Student: The target is a predicted nucleic acid-binding protein with a PIN domain, from Imperialibacter, and the binder is a 93-residue minibinder.

Target sequence: MLKVTIVDTSCLILLTKIEQLSLLNQLFGTITITPVIAAEYGHPLPKWVQVVNPKEDSLKIFKAFIDAGEASAIALVMESPSSLLIIDELKGRQVAKEIGIKFTGSVGVLKLAGKKGLISNMTEVIKKIKKTDFRVSDDLLKSLLT

Starting design: SQEENAAKFILWVLRFLRRVAADPDSGMTKDDVREIVRSVVRYTADFVQGRPLSVYRHLKRLLNKLFREVEAMFGLNLRDLAEEFERRVREGQ

This is the structural model for those sequences.
């Protein structure tokens, strides 16, 4: 069974800002993004990041509801036999939930990384997150320390 | 399953178009609605390729439901799109 991990822009940006982008590789191996997400991200991509374009038909429909990055990611999930979507924005998460797409967010990624012992100092990671413009509740961030 | 996800997608589009029909400020034209339905037709025709007849029957039933409700809500004639669905399924054989 092939499992494809599809990552939205916000997670790439957050993990880059806190110098933890490699966690995606450590947790999931090769990850997949779309050309739209690659353009929004705007930084050089590691070799373990694969860029795949979704078919236009489903993309057109999702773009009516959510931003282009999220739409492209969800469209690509619909074409994948087994996938996990990493997505933070409320509208995109609601669409994923309604369709039945398996998803998590950036904090979920960090929590999994912590449980697997991939983060030596979670307190420092939380401090770095707080210095970014990433919108997240203090309670959710504190959950990373358990 | 992928079949269940495809079915949920068609029904999700229907729910979206019901909201458009109920919202005088949606800004969506009849042409916009027609193009959304065309995209669902093309998606569904591609999805059923190489799959059992039961999958085709299931998703066709949902697609026909979408056609009937959209025709009623928006005053559209979608016969050409129903014909496009069957044509694409045949040509993909």
């Amino acid at each position: 069974m092939l499992k494809v991990t599809i990552v939205d822009t916000s997670c790439l940006i957050l993990l880059t800002k806190i110098e933890q982008l490699s966690l995606l590789n450590q947790l999931f191996g090769t990850i997949t993004i779309t050309p739209v997400i690659a353009a929004e991200y705007g930084h050089p991509l590691p070799k373990w990041v694969q860029v795949v374009n979704p078919k236009e038909d489903s993309l057109k429909i999702f773009k009516a509801f959510i931003d282009a990055g999220e739409a492209s990611a969800i469209a690509l999930v619909m074409e994948s036999p087994s996938s996990l979507l990493i997505i933070d924005e409320l509208k995109g998460r609601q669409v994923a939930k309604e369709i039945g797409i398996k998803f998590t967010g950036s904090v979920g990624v960090l929590k999994l990384a912590g449980k697997k012992g991939l983060i030596s100092n979670m307190t420092e990671v939380i401090k770095k997150i707080k210095k970014t413009d990433f919108r997240v509740s203090d309670d959710l961030l504190k959950s990373l320390l358990t | 399953s992928q079949e269940e996800n495809a079915a949920k997608f068609i029904l999700w589009v229907l729910r979206f178009l019901r909201r458009v029909a109920a919202d005088p400020d949606s800004g969506m034209t009849k042409d916009d609605v027609r193009e959304i339905v065309r995209s669902v037709v093309r998606y569904t025709a591609d999805f059923v390729q190489g799959r059992p007849l039961s999958v085709y029957r299931h998703l066709k039933r949902l697609l026909n439901k979408l056609f009937r409700e959209v025709e009623a809500m928006f005053g559209l004639n979608l016969r050409d799109l129903a014909e496009e669905f069957e044509r694409r399924v045949r040509e993909g054989q």

How does this design sit on the target?

Tutor: It uses its first two helices. On helix 1, F9 rests against target I61, F62 and M78, while W12 lies against target F62, F65, V95, E98 and I99 and hydrogen-bonds to E98. Binder Q2, K8 and F16 meet target P81, I99 and F65, respectively. On helix 2, S39 touches target D57 and I61, and R42 also reaches D57. Every structure and outcome here is a model's prediction, with nothing measured in the lab.

Student: What does the mutation S39A do on helix 2?

Tutor: It is predicted to leave binding about the same, so the starting design remains the current lead. Alanine touches target D57 and I61 just as serine does, which suggests that the hydroxyl contributes little.

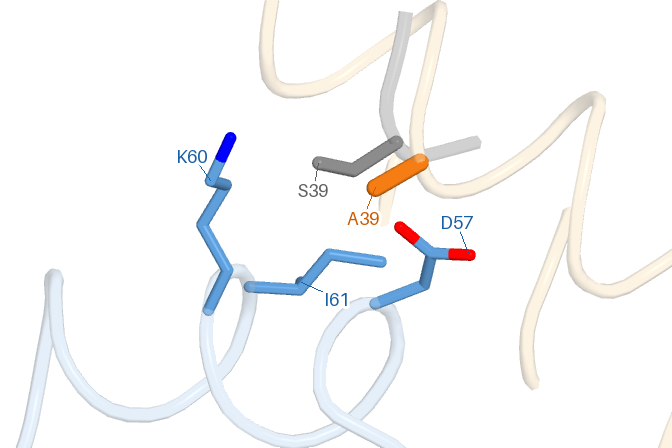
Binder S39A beside target D57, K60 and I61, with the old side chain gray, the new one orange and target residues blue. These views use one predicted model apiece and draw its polar contacts as dashes; only those that persist from model to model count as bonds in the text.

Student: And K8L, on helix 1?

Tutor: That candidate ranks lower and is dropped. Lysine lies against target I99, and leucine might seem a natural partner for isoleucine. But the binder can no longer be placed reliably, so there are no new contacts to explain the result.

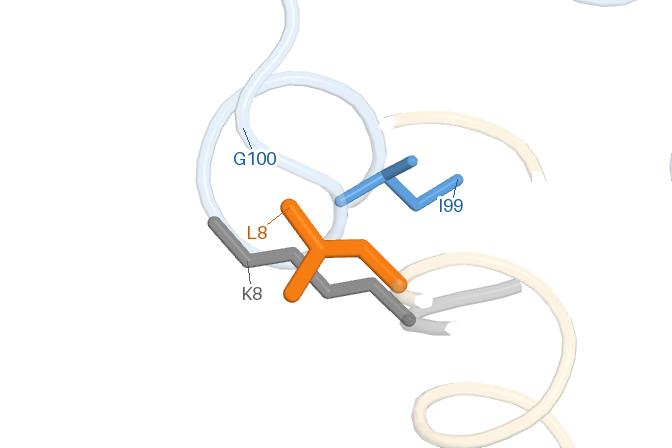
Binder K8L with target I99 and G100.

Student: R79E reverses a charge on helix 4. What happens?

Tutor: The ranking hardly moves, and the lead stays. Neither side chain has a lasting contact with the target, so this charge probably matters little to the interface.

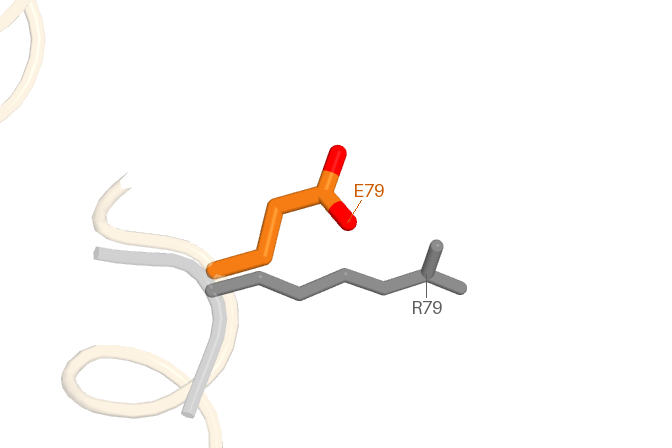
Binder R79E, with no target residue near enough to draw.

Student: How does S39N fare?

Tutor: It is predicted to impair binding, so serine stays. Where serine fits against target D57 and I61, asparagine gives no dependable arrangement of the complex. Since alanine is tolerated, the larger amide may be short of room.

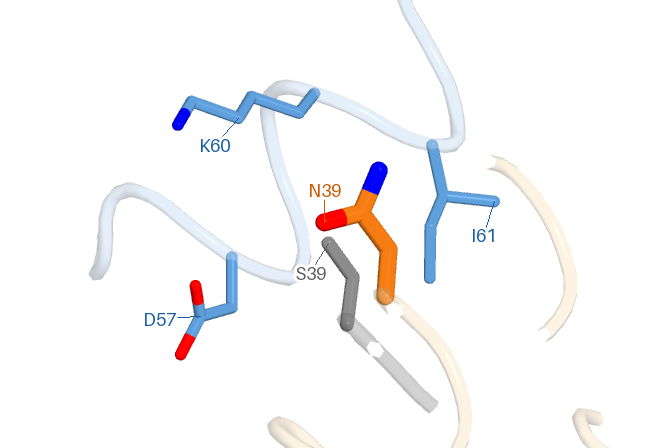
Binder S39N near target D57, K60 and I61.

Student: What about F16Y, on helix 1?

Tutor: It ranks about level with the current lead and is not adopted. Either aromatic ring rests on target F65, and the added hydroxyl finds no evident partner.

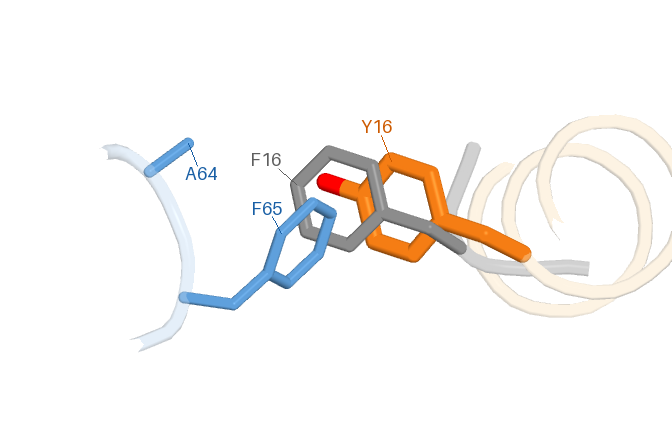
Binder F16Y with target A64 and F65.

Student: And S39Q?

Tutor: This mutation is predicted to destabilize the complex and is discarded. As with asparagine, serine's fit against target D57 and I61 gives way to an uncertain placement. Together, the three replacements suggest that this position needs smallness more than polarity.

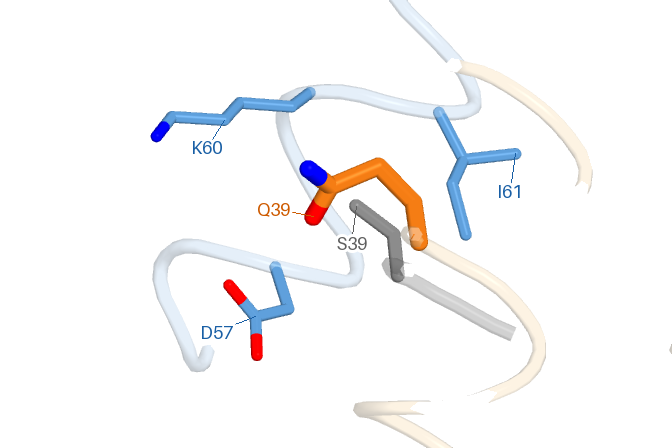
Binder S39Q alongside target D57, K60 and I61.

Student: What comes of K8G?

Tutor: It is predicted to boost binding greatly, and this candidate becomes the current lead. Glycine only grazes target I99, where lysine lay against it, but contacts appear elsewhere. Binder W12 and I36 both reach target I61, and binder Y43 hydrogen-bonds to the backbone of target M78. Removing the side chain may let both helices settle more snugly, which leucine's bulk would not allow. That apparently outweighs glycine's usual cost to a helix.

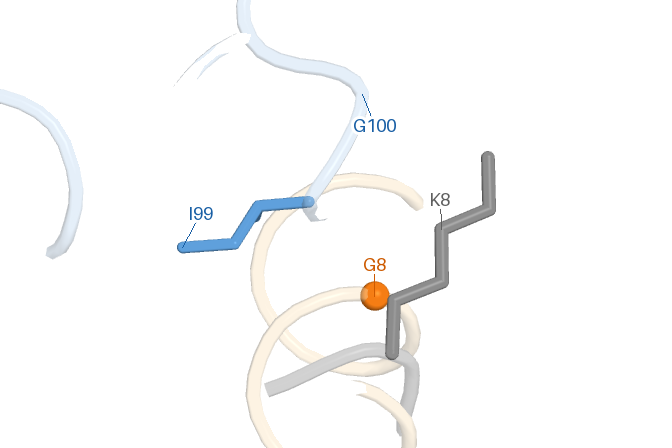
Binder K8G beside target I99 and G100.

Student: With G8 in place, what does Y43F do on helix 2?

Tutor: It is predicted to diminish binding, so tyrosine is retained. Phenylalanine still leans on target M78 but has no hydroxyl to bond with its backbone. As that group is the only difference between the two residues, the lost hydrogen bond is the likely cause.

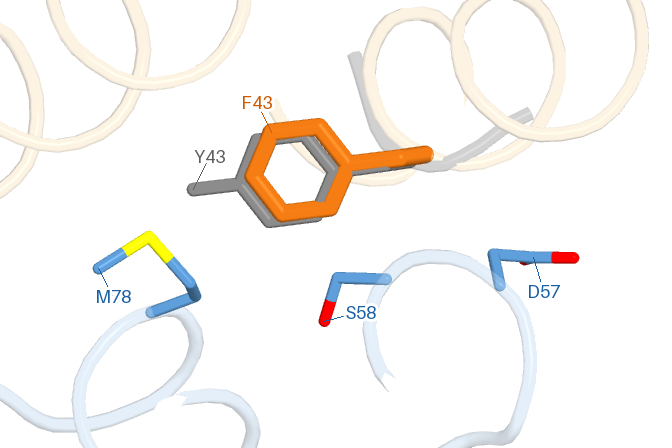
Binder Y43F with target D57, S58 and M78.

Student: How about Q2I, at the beginning of helix 1?

Tutor: The candidate ranks lower, and Q2 stays. In the current lead, glutamine touches target S80 and P81 and hydrogen-bonds to the S80 backbone. Isoleucine keeps both neighbors but cannot make that bond, and a new contact between binder N5 and target M78 does not seem to compensate. This target loop appears to favor a polar partner.

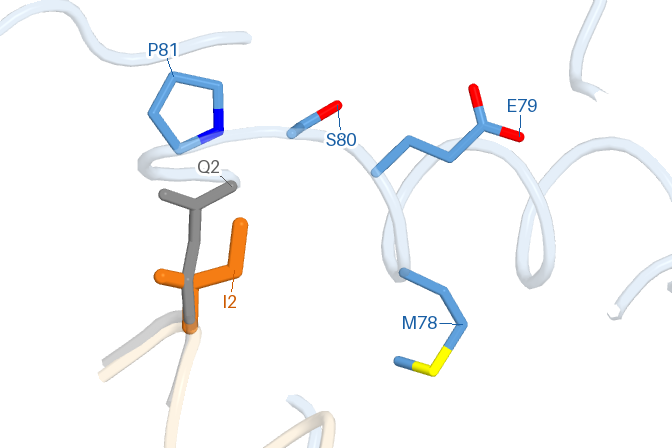
Binder Q2I near target M78, E79, S80 and P81.

Student: And A6T, a turn along the same helix?

Tutor: It is predicted to impair binding severely and is rejected. Alanine and threonine both just brush target M78, so the contacts do not explain the drop. Threonine's branched side chain might strain the helix or crowd its neighbors, but that is conjecture.

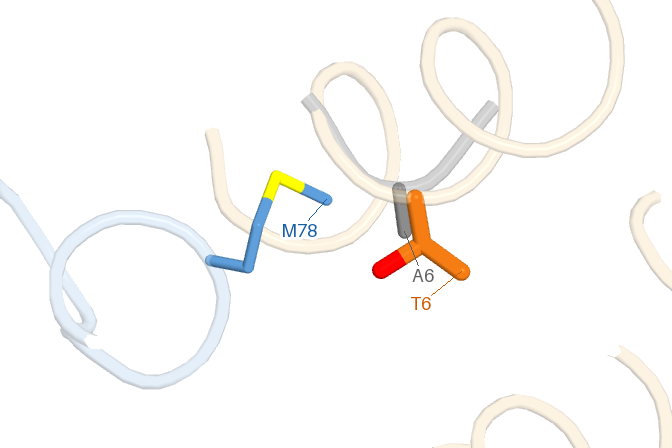
Binder A6T with target M78.

Student: What does G8W do?

Tutor: That candidate ranks far lower, so glycine remains. The largest side chain replaces one hydrogen next to target I99, and the binder loses any well-defined position on the target. Along with lysine and leucine, this suggests that bulk here obstructs the approach of helix 1.

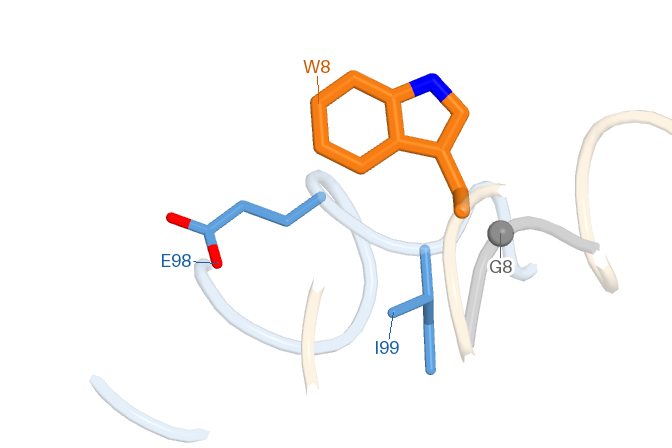
Binder G8W beside target E98 and I99.

Student: What is the outcome for W12V, on helix 1?

Tutor: It is predicted to destabilize the complex greatly and is not kept. In the current lead, tryptophan spans target I61, F62, F65, V95, E98 and I99 and hydrogen-bonds to E98. Valine reaches only F65, E98 and I99, without the bond. Binder Q2, F9 and V13 also lose their packing against target S80, S58 and I61, respectively, although binder F16 gains target A64 and binder S39 gains target D57. Valine seems too small to cover this largely hydrophobic patch.

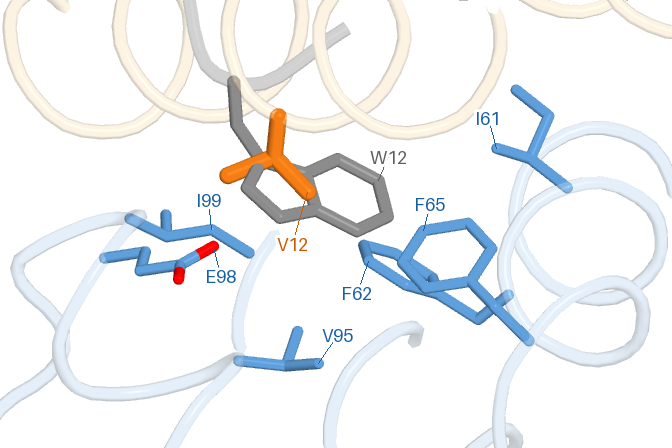
Binder W12V among target I61, F62, F65, V95, E98 and I99.

Student: And W12M?

Tutor: It too ranks far lower, leaving W12 in place. Methionine retains target F62, F65, E98 and I99 but misses I61, V95 and the E98 hydrogen bond. Binder I36 also parts from target I61, and binder Y43 loses its bond to target M78. Hydrophobicity alone appears insufficient, as tryptophan supplies both a broad, rigid face and a hydrogen-bond donor.

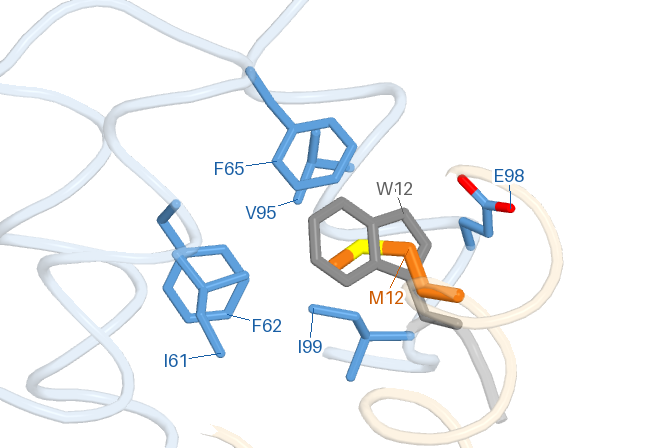
Binder W12M with target I61, F62, F65, V95, E98 and I99.

Student: How does F16Q compare with the current lead?

Tutor: It is predicted to improve binding and joins K8G in the lead. Glutamine still touches target F65, and binder M28, in a loop, and I36 now meet that ring too. Binder R19 gains a salt bridge to target E98, while binder W12 and V13 lose touch with target I61. A slimmer, more flexible side chain may let neighbors gather around F65. That would fit the neutral result for equally bulky tyrosine, though that candidate still carried K8.

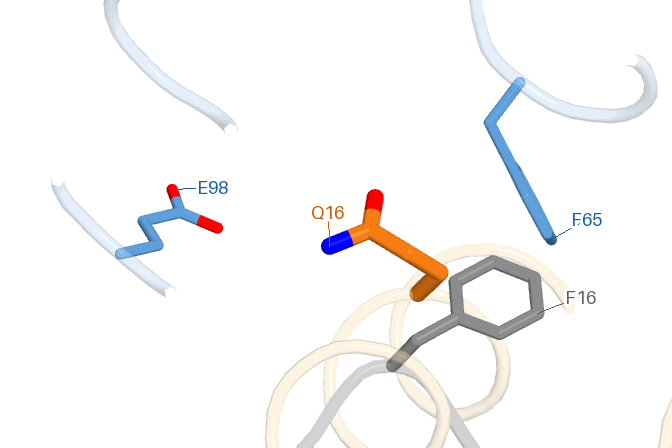
Binder F16Q beside target F65 and E98.

Student: What about R15N, next door?

Tutor: Predicted binding is essentially unchanged, and the lead stands. Arginine hydrogen-bonds to the backbone of target E98, whereas asparagine makes no persistent contact. That bond seems to add little, perhaps because holding a long, flexible side chain still offsets its benefit.

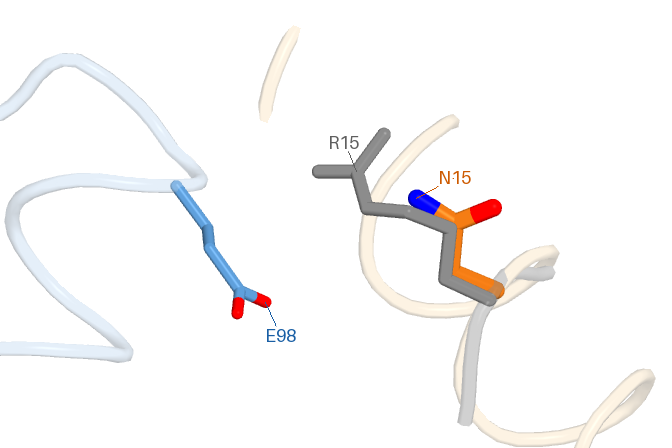
Binder R15N with target E98.

Student: What happens with N5F, on helix 1?

Tutor: It is predicted to diminish binding, so N5 is retained. Asparagine touches only target I101, while phenylalanine adds M78, P81, I99 and G100. Binder I36 and S39 also gain target A64 and D57, respectively. However, binder Q2 and F9 lose their packing against target S80 and S58, and binder R15 loses its bond to target E98. The ring may nudge the binder out of a better fit despite touching more of the target.

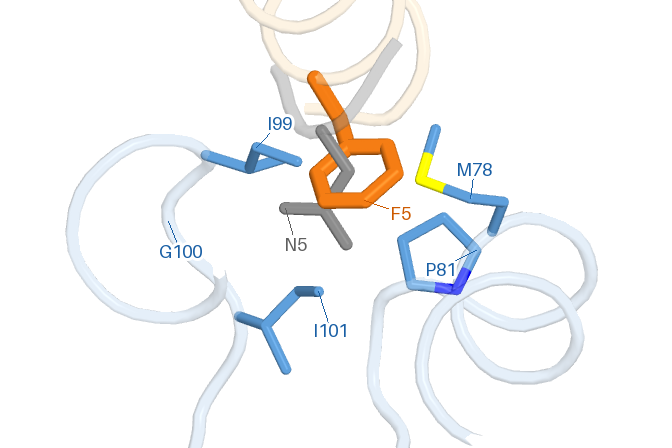
Binder N5F among target M78, P81, I99, G100 and I101.

Student: And V40L, on helix 2?

Tutor: This mutation is predicted to stabilize the complex and is carried into the current lead. Leucine rests on target I61 as valine did, and neighboring binder S39 regains contact with target D57. Leucine's longer reach and greater ease in a helix may improve the seating of helix 2.

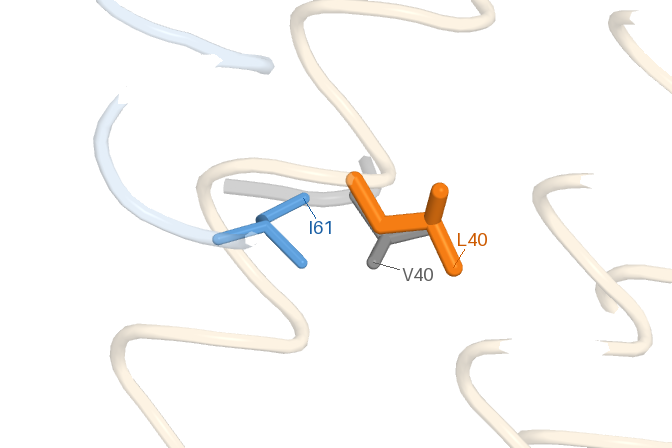
Binder V40L with target I61.

Student: How does R15V fare?

Tutor: It ranks about the same, so arginine stays. Valine gives up the hydrogen bond to the backbone of target E98 and forms no consistent contact in its place. As with asparagine, the bond looks dispensable.

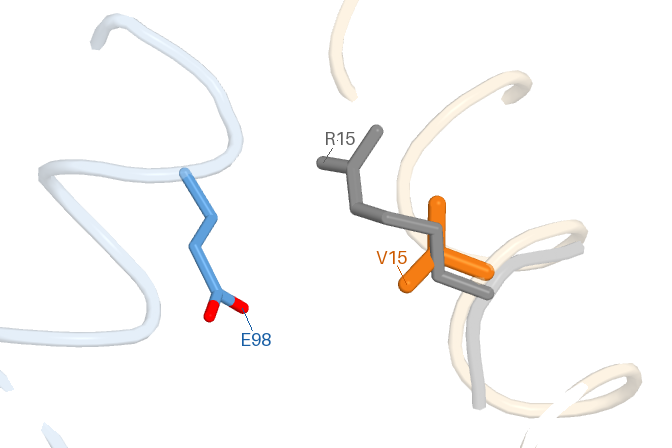
Binder R15V near target E98.

Student: Which design is best overall?

Tutor: The candidate carrying K8G, F16Q and V40L. It ranks far higher than the starting design, and its interface is predicted with confidence.

Final design: SQEENAAGFILWVLRQLRRVAADPDSGMTKDDVREIVRSLVRYTADFVQGRPLSVYRHLKRLLNKLFREVEAMFGLNLRDLAEEFERRVREGQ

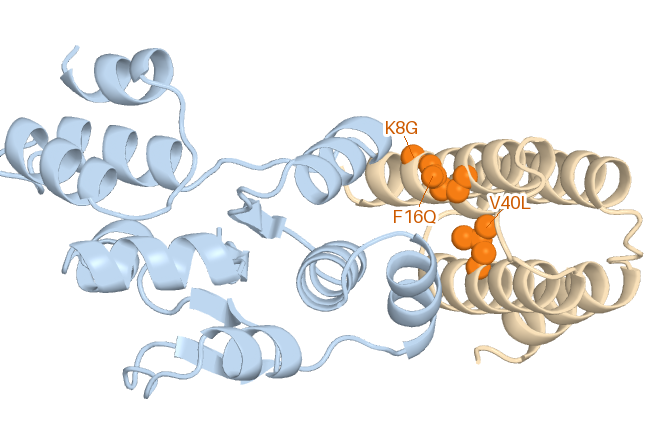
The whole final complex, with the target pale blue, the binder pale orange and side chains that differ from the start as orange spheres.

Student: So what does this target want from a binder?

Tutor: The predictions favor a hydrophobic center with polar contacts around it. Binder position 12 calls for tryptophan, which covers target F62, F65, V95 and I99 and bonds to E98. Binder F9 lies on target I61, F62 and M78, though no mutation tests it. Leucine at binder position 40 suits target I61, and glutamine at 16 shares target F65 with binder M28 and I36.

Around that center, the predictions favor binder Q2 and Y43, whose side chains can hydrogen-bond to the target backbone at S80 and M78. Salt bridges join binder R19 to target E98 and binder D46 to target K55, but their individual worth is untested. Binder positions 15 and 79 tolerate the replacements tried.

Leaving room also seems to matter, with glycine favored at binder position 8, alanine at 6, and serine or alanine at 39. The predictions argue against bulk at those positions, phenylalanine at 5, a smaller side chain at 12, and removing the polar groups at 2 and 43.